The target was the ribonuclease P protein component from a Syntrophomonadaceae bacterium.

Target sequence: MLDKDSRIRKNKDYQRIFQKSRWISGRWVTLHYRSGEGKRSRWGIVVSRRVGNAVVRNRVRRKIRVICAALDLRLTRKIDLIIVGKKGIDKADFWDLKADLEQICRRAQLIRERGKVEPEKKGTEHGK

Starting nanobody, numbered sequentially along the chain: EVQLVESGGGLVQAGGSLRLSCVASGIGASLEVAAWYRQPPGNERDWVATIAGRSTYYADSVKGRFTVSRDNAKNTLYLQMNSLEPEDTATYYCWDIENDIWGQGTLVTVSS

A model of the two together, with the target as the first chain:
Amino acid sequence: MLDKDSRIRKNKDYQRIFQKSRWISGRWVTLHYRSGEGKRSRWGIVVSRRVGNAVVRNRVRRKIRVICAALDLRLTRKIDLIIVGKKGIDKADFWDLKADLEQICRRAQLIRERGKVEPEKKGTEHGK
Amino acid sequence: EVQLVESGGGLVQAGGSLRLSCVASGIGASLEVAAWYRQPPGNERDWVATIAGRSTYYADSVKGRFTVSRDNAKNTLYLQMNSLEPEDTATYYCWDIENDIWGQGTLVTVSS
């Protein structure tokens, strides 16, 4: 689950990300992304009322947050991201949504290749 | 199939105002999460404003001058543009983000 510091909440942060973001669409989501300015990557999630009632929308958001938490560990750099749910996302099961998010992050060159682990790199960004 | 049609562009003098409209039609048409972008001549497409539910977001260059709004009954997104400057000259595009559909654009020319 993404912690509070990894979530985008402020209006000005959404505006900053939209201002110069690139975007890429998958089957279930559209991803907006740009270089992060904070100490870590941050994720925003937008699920409209057309997706369903509050129960359905919260279920979709929770699926996305779980997937984002796993992808966050694989990001190659600090990135600020906004995920917009497309029409029909309530019908995507967890694994379909995960595959979609993963492939669009890979196409946007935000994560390394699946199944590849660099032996000498333990993911330490030392010096801070 | 969702389609977007922008209108309301034209030639206006600096300091003037225009209101752009984007009408969505087709099954599943919605502008709950939608945006305005603009492409100045010879430049890349720049973000202008986004509406997401009741939240609105604006690029720094247009904040205080432009207002994005939506009329759900008419499936129409609006961009009210006040205090126009020559730098606002661009083709303005409507984007239905949920359906990933763009309109054809409407040209706004602001003369000095």
């Amino acid at each position: 689950m993404l912690d509070k510091d990894s979530r985008i909440r402020k209006n000005k942060d959404y505006q900053r990300i939209f201002q110069k973001s690139r975007w890429i669409s998958g089957r279930w989501v559209t991803l907006h992304y740009r270089s992060g300015e904070g100490k870590r990557s941050r994720w925003g999630i937008v699920v409209s009322r057309r997706v369903g009632n509050a129960v359905v929308r919260n279920r979709v958001r929770r699926k996305i947050r779980v997937i984002c938490a796993a992808l966050d560990l694989r990001l190659t750099r600090k990135i600020d991201l906004i995920i917009v749910g497309k029409k029909g996302i309530d019908k995507a099961d967890f694994w379909d949504l995960k595959a979609d998010l993963e492939q669009i992050c890979r196409r946007a060159q935000l994560i390394r290749e699946r199944g590849k682990v660099e032996p000498e790199k333990k993911g330490t960004e030392h010096g801070k | 199939e969702v389609q977007l049609v922008e209108s309301g562009g034209g030639l206006v003098q600096a300091g003037g105002s225009l209101r752009l409209s984007c009408v969505a039609s087709g099954i599943g048409a919605s502008l709950e999460v939608a945006a305005w972008y603009r492409q100045p001549p010879g430049n890349e497409r720049d973000w202008v404003a986004t509406i997401a539910g009741r939240s609105t977001y604006y690029a720094d260059s247009v904040k205080g001058r432009f207002t994005v709004s939506r009329d759900n009954a008419k499936n129409t997104l609006y961009l009210q543009m006040n205090s126009l400057e020559p730098e606002d000259t661009a083709t303005y595009y409507c984007w239905d983000i949920e359906n990933d559909i763009w309109g054809q654009g409407t040209l706004v020319t602001v003369s000095s």

All structures and binding effects described here were predicted by computation, and none was measured.

## Step 1

Y57W and I97V were introduced together. The binder's CDR2 Tyr57 had packed against Asn11, Tyr14, Gln15 and Phe18 on a target helix, and its CDR3 Ile97 against the target's Thr30 and Val84. The pair likely made a looser binder than the parent sequence. No reliable binding geometry emerged, leaving the cause unresolved.

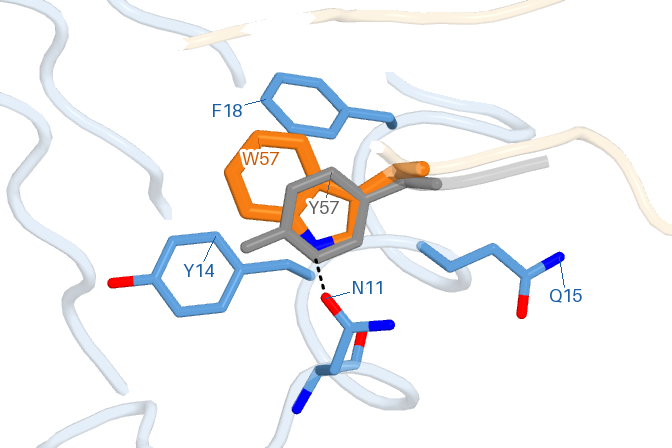
Y57W beside target Asn11, Tyr14, Gln15 and Phe18, with the old side chain gray, the new one orange and target residues blue. Only one of the repeated predictions is pictured each time, with dashes for its possible hydrogen bonds; the discussion ignores those that don't recur across predictions.

## Step 2

G28I and D100K altered CDR1 Gly28, whose backbone had hydrogen-bonded to target Arg50, and CDR3 Asp100, which had hydrogen-bonded to target Ser25. In simulations, the variant bound far less favorably than the parent sequence. Its placement was uncertain, but lysine may have been repelled by this basic target, and isoleucine restricts a backbone that glycine leaves flexible.

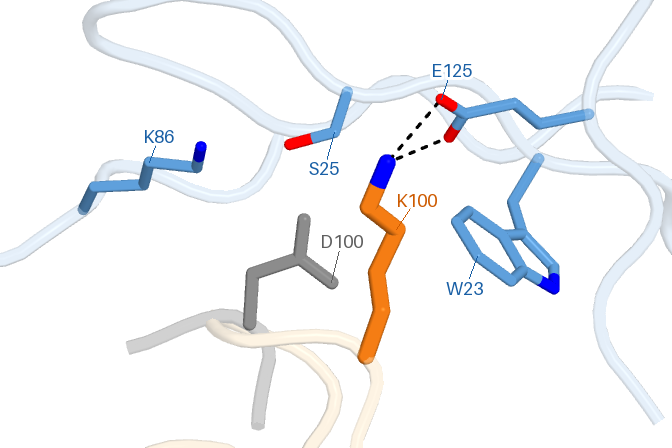
D100K with target Trp23, Ser25 and Lys86.

## Step 3

S30G removed a CDR1 side chain that had rested on target Arg50, while D100N neutralized the binder's partner for target Ser25. The predicted hold on the target loosened. The complex could not be modelled with confidence; lost packing, lost negative charge or both may have contributed.

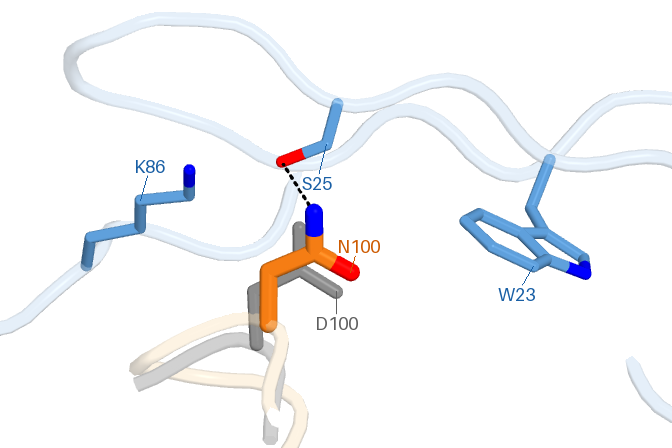
D100N near target Trp23, Ser25 and Lys86.

## Step 4

E32K reversed the charge of CDR1 Glu32, which had only grazed target Ser48 and Arg50, and Y57N removed the binder's ring from the target helix. The variant likely ranked far below the parent sequence as a binder. No dependable arrangement was found. Asparagine probably covered too little of the helix, and lysine added positive charge near an arginine.

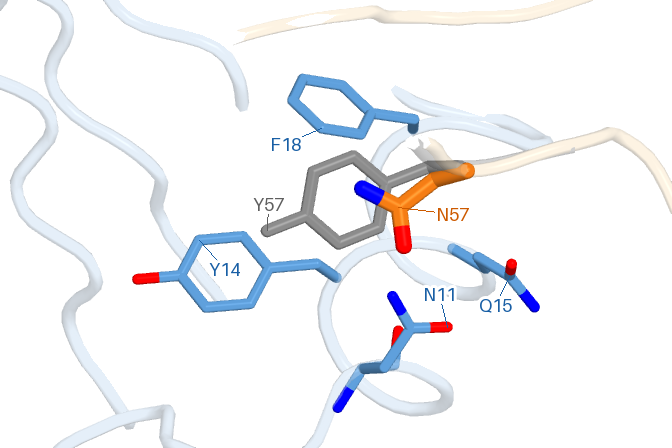
Y57N, overlaid on the earlier pose, with target Asn11, Tyr14, Gln15 and Phe18.

## Step 5

E32T and Y57K revisited the binder's light contact with target Ser48 and Arg50 and its packing on the helix. Applied to the parent sequence, they were predicted to disfavor binding strongly. The binding mode was undefined, though a flexible, charged lysine was plausibly a poor replacement for a ring beside target Tyr14 and Phe18.

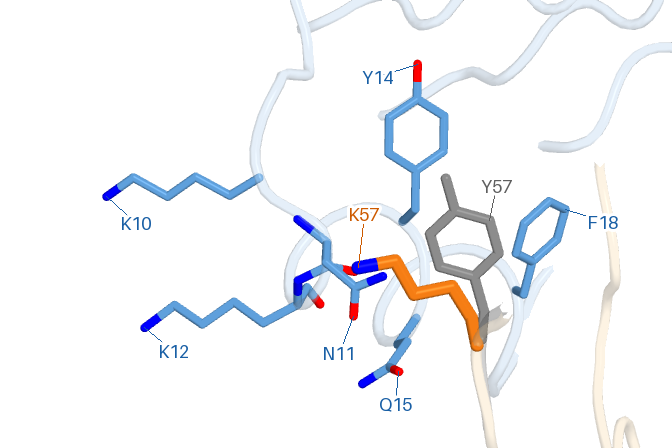
Y57K, overlaid on the earlier pose, with target Asn11, Tyr14, Gln15 and Phe18.

## Step 6

A52I and G53M enlarged two CDR2 residues. Ala52 had scarcely reached target Val46, and Gly53 had made no persistent contact. These substitutions likely produced a tighter binder, and both were carried forward.

Ile52 packed against target Phe18 and Val46, and Met53 against target Ser48, suggesting that the larger hydrophobic side chains filled unused space. Elsewhere, binder Asp60 gained a hydrogen bond to target Gln15, while binder Thr56 lost its backbone hydrogen bond to target Asn11.

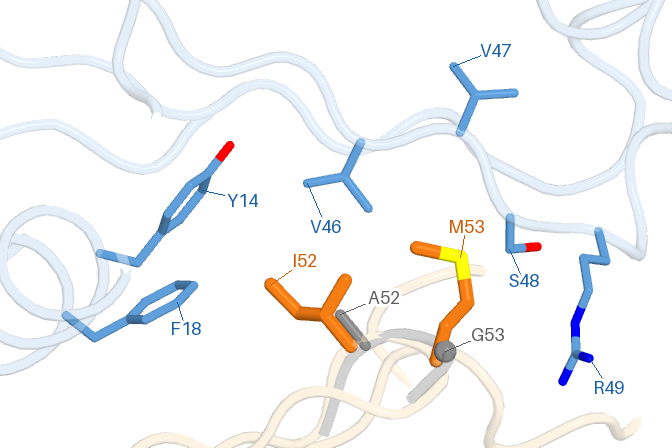
A52I and G53M with target Phe18, Val46 and Ser48.

## Step 7

E32A was paired with Y57E. In the new parent sequence, Glu32 had formed a salt bridge with target Arg49 and packed on Arg50, while Tyr57 still lay along the target helix. The modelled variant bound far less favorably and had no well-defined position. Glutamate likely suited the helix's aromatic surface poorly, although the truncation at position 32 could also have mattered.

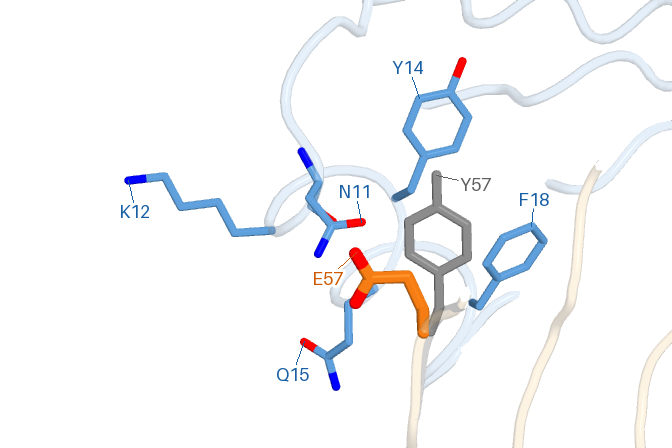
Y57E, overlaid on the earlier pose, with target Asn11, Tyr14, Gln15 and Phe18.

## Step 8

E32L replaced the binder's salt-bridge partner for target Arg49, and N99S shortened a CDR3 residue that had brushed target Lys87. The computed hold tightened, and this variant became the parent sequence.

Leu32 packed on target Ser48 and Arg50, whereas Ser99 made no lasting contact. A like-charge approach between binder Arg54 and target Arg49 also disappeared. The salt bridge thus seemed dispensable, perhaps because leucine could lie against the nonpolar stem of the target's arginine.

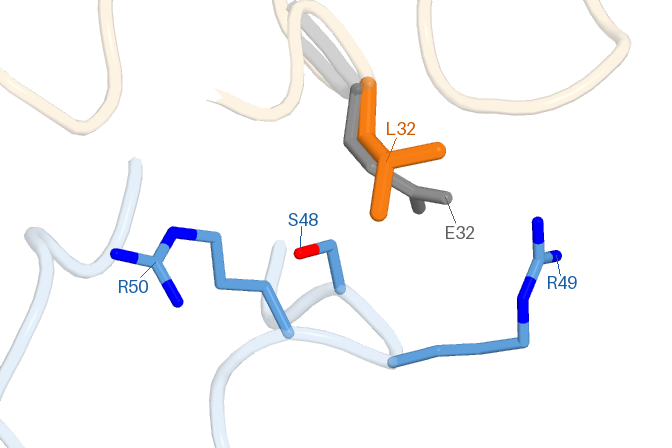
E32L with target Ser48, Arg49 and Arg50.

## Step 9

I97Q and D100N both fell in CDR3. Ile97 had packed on target Thr30 and Val84, and Asp100 had by then added a salt bridge with target Lys86 to its Ser25 hydrogen bond. This binder was expected to rank far below the parent sequence. No trustworthy complex resulted. Glutamine may have been too polar for that strand surface, and asparagine cannot form a salt bridge.

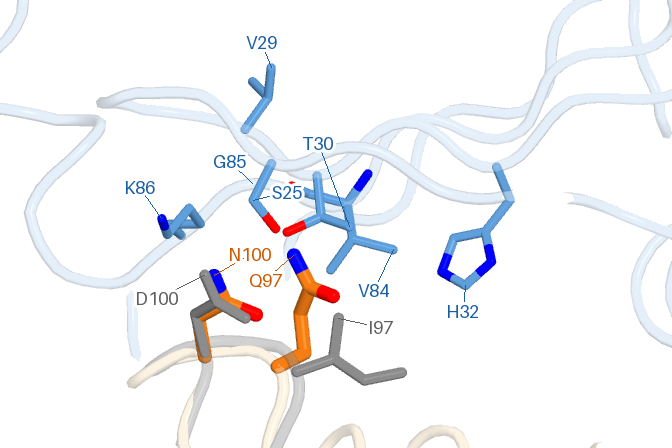
I97Q and D100N, overlaid on the earlier pose, with target Ser25, Thr30, Val84 and Lys86.

## Step 10

I97V and D100G trimmed the same binder residues, which had contacted target Thr30 and Val84, and Ser25 and Lys86, respectively. Together they strongly disfavored predicted binding. The orientation was again uncertain, but glycine lacked any side chain for either polar interaction, a likely contributor.

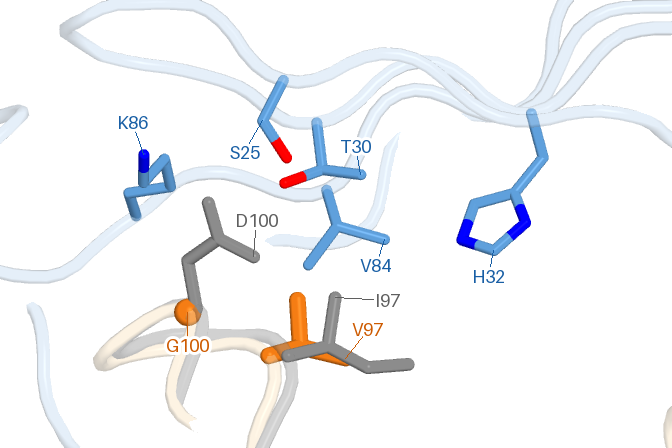
I97V and D100G, overlaid on the earlier pose, with target Ser25, Thr30, Val84 and Lys86.

## Step 11

Y57W and I97V were applied to the current parent sequence. Its Tyr57 had both packed on the target helix and hydrogen-bonded to Asn11, and its Ile97 had touched target Thr30 and Val84. The pair likely loosened binding. Both new residues kept these partners, and Trp57 added a hydrogen bond to the backbone of target Asn11, so the contacts did not explain the decline.

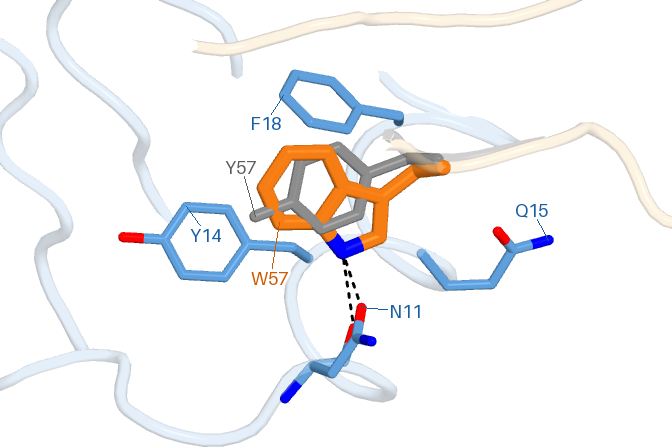
Y57W against target Asn11, Tyr14, Gln15 and Phe18.

## Step 12

I27T changed a CDR1 residue in marginal contact with target Lys87, and D100L replaced the binder's link to target Ser25 and Lys86. Simulated binding was far less favorable than for the parent sequence.

Thr27 stayed marginal, and Leu100 traded both polar interactions for packing on target Trp23. Binder Tyr57 lost its contact with target Phe18 and its hydrogen bond to Asn11, and binder Val33 left target Val84. New contacts, from binder Ile52 to target Tyr14 and binder Asn72 to target Arg49, apparently did not compensate.

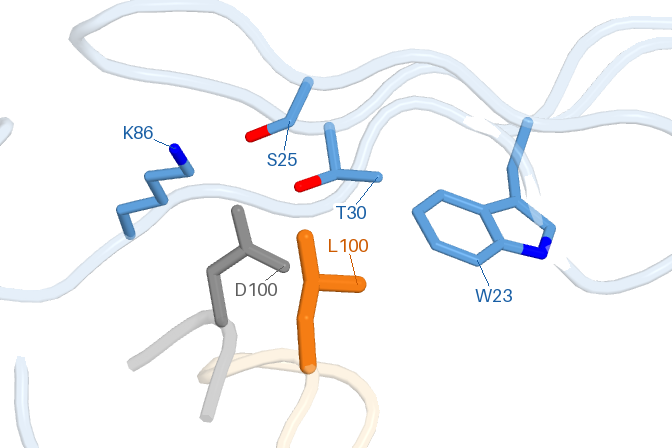
D100L with target Trp23, Ser25 and Lys86.

## Step 13

T50V and M53V altered CDR2 residues that had packed on target Phe18 and Ser48, respectively. The predicted grip on the target weakened. Each valine kept its predecessor's partner, but binder Ile52 and Tyr57 both lost contact with target Phe18, suggesting a less snug fit around that ring.

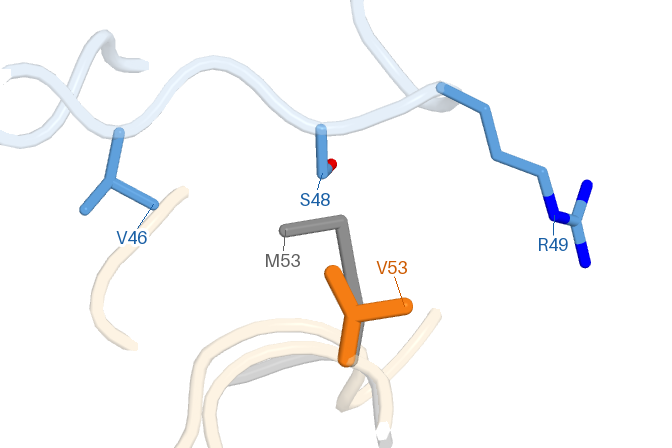
M53V beside target Val46, Ser48 and Arg49.

## Step 14

I52S shrank the binder residue that had spanned target Phe18 and Val46, while Y57F removed the hydroxyl from the residue hydrogen-bonded to target Asn11. The variant likely ranked far below the parent sequence. It could not be positioned reliably; reduced hydrophobic packing and the missing hydroxyl were both plausible causes.

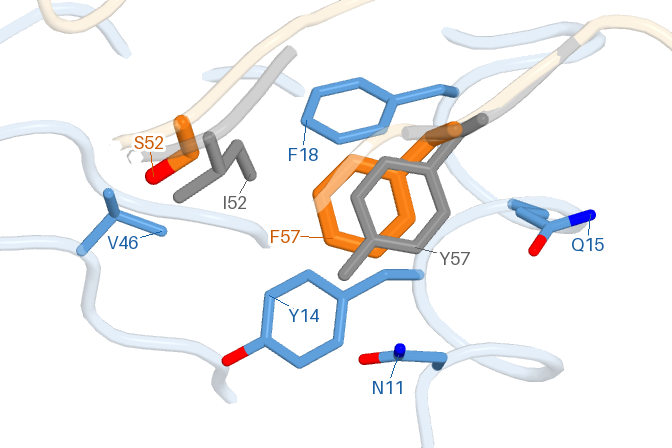
I52S and Y57F with target Asn11, Tyr14, Phe18 and Val46.

## Step 15

R54E and S55N changed two CDR2 residues that had lacked stable target contacts. The substitutions were predicted to favor binding, and both were retained. Glu54 formed a salt bridge with target Arg49, while Asn55 remained uninvolved. Charge complementarity was the likeliest explanation, although R54E was not tested alone.

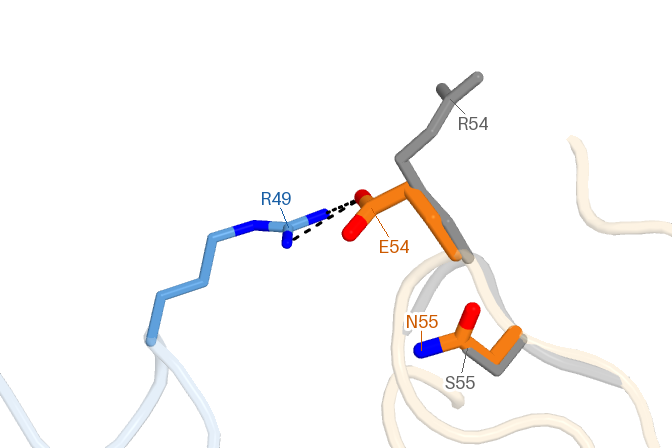
R54E and S55N near target Arg49.

## Step 16

S30R and S99T enlarged binder serines that had, respectively, packed on target Arg50 and lightly touched target Lys87. The result was likely a much looser binder than the parent sequence.

Arg30 still packed on target Arg50, Thr99 packed on target Lys87, and binder Glu98 gained packing and a salt bridge with Arg50. These gains did not account for the outcome, though repulsion between the two arginines may have contributed.

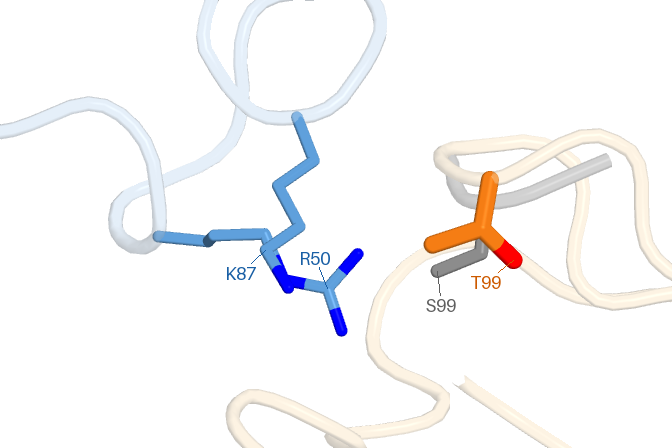
S99T with target Arg50 and Lys87.

## Final design and target preferences

The best design came from step 15 and carried E32L, A52I, G53M, R54E, S55N and N99S. It was predicted to bind far better than the starting nanobody, with moderate confidence in the modelled interface.

Final sequence: EVQLVESGGGLVQAGGSLRLSCVASGIGASLLVAAWYRQPPGNERDWVATIIMENTYYADSVKGRFTVSRDNAKNTLYLQMNSLEPEDTATYYCWDIESDIWGQGTLVTVSS

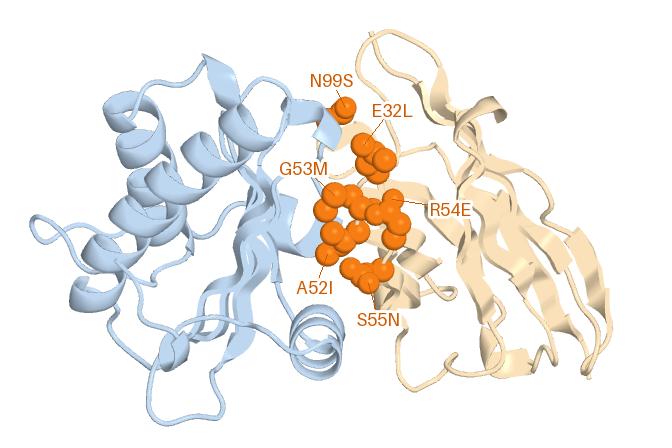
The final complex, with the target pale blue, the binder pale orange and side chains differing from the start as orange spheres.

Because substitutions came in pairs, preferences at single positions remained inferences. The predictions favored close packing around the target's Phe18, supplied by binder Trp47, Thr50, Ile52 and Tyr57, with the tyrosine also hydrogen-bonding to target Asn11. Along the target's strands, they favored aromatic or aliphatic side chains: binder Tyr37, Trp95 and Trp102 on Trp23, and binder Val33 and Ile97 on Val84. Around target Ser48 to Arg50, binder Leu32 and Met53 provided further nonpolar cover.

Acidic residues were favored where they could reach basic ones, with binder Glu54 facing target Arg49 and binder Asp100 facing target Lys86 and Ser25. Binder Glu98 also held target Ser48 and the Lys87 backbone. The predictions argued against replacing the binder's Tyr57, Ile97 or Asp100, shrinking its Ile52 or Met53, or adding positive charge near the target's Arg49, Arg50 and Lys86.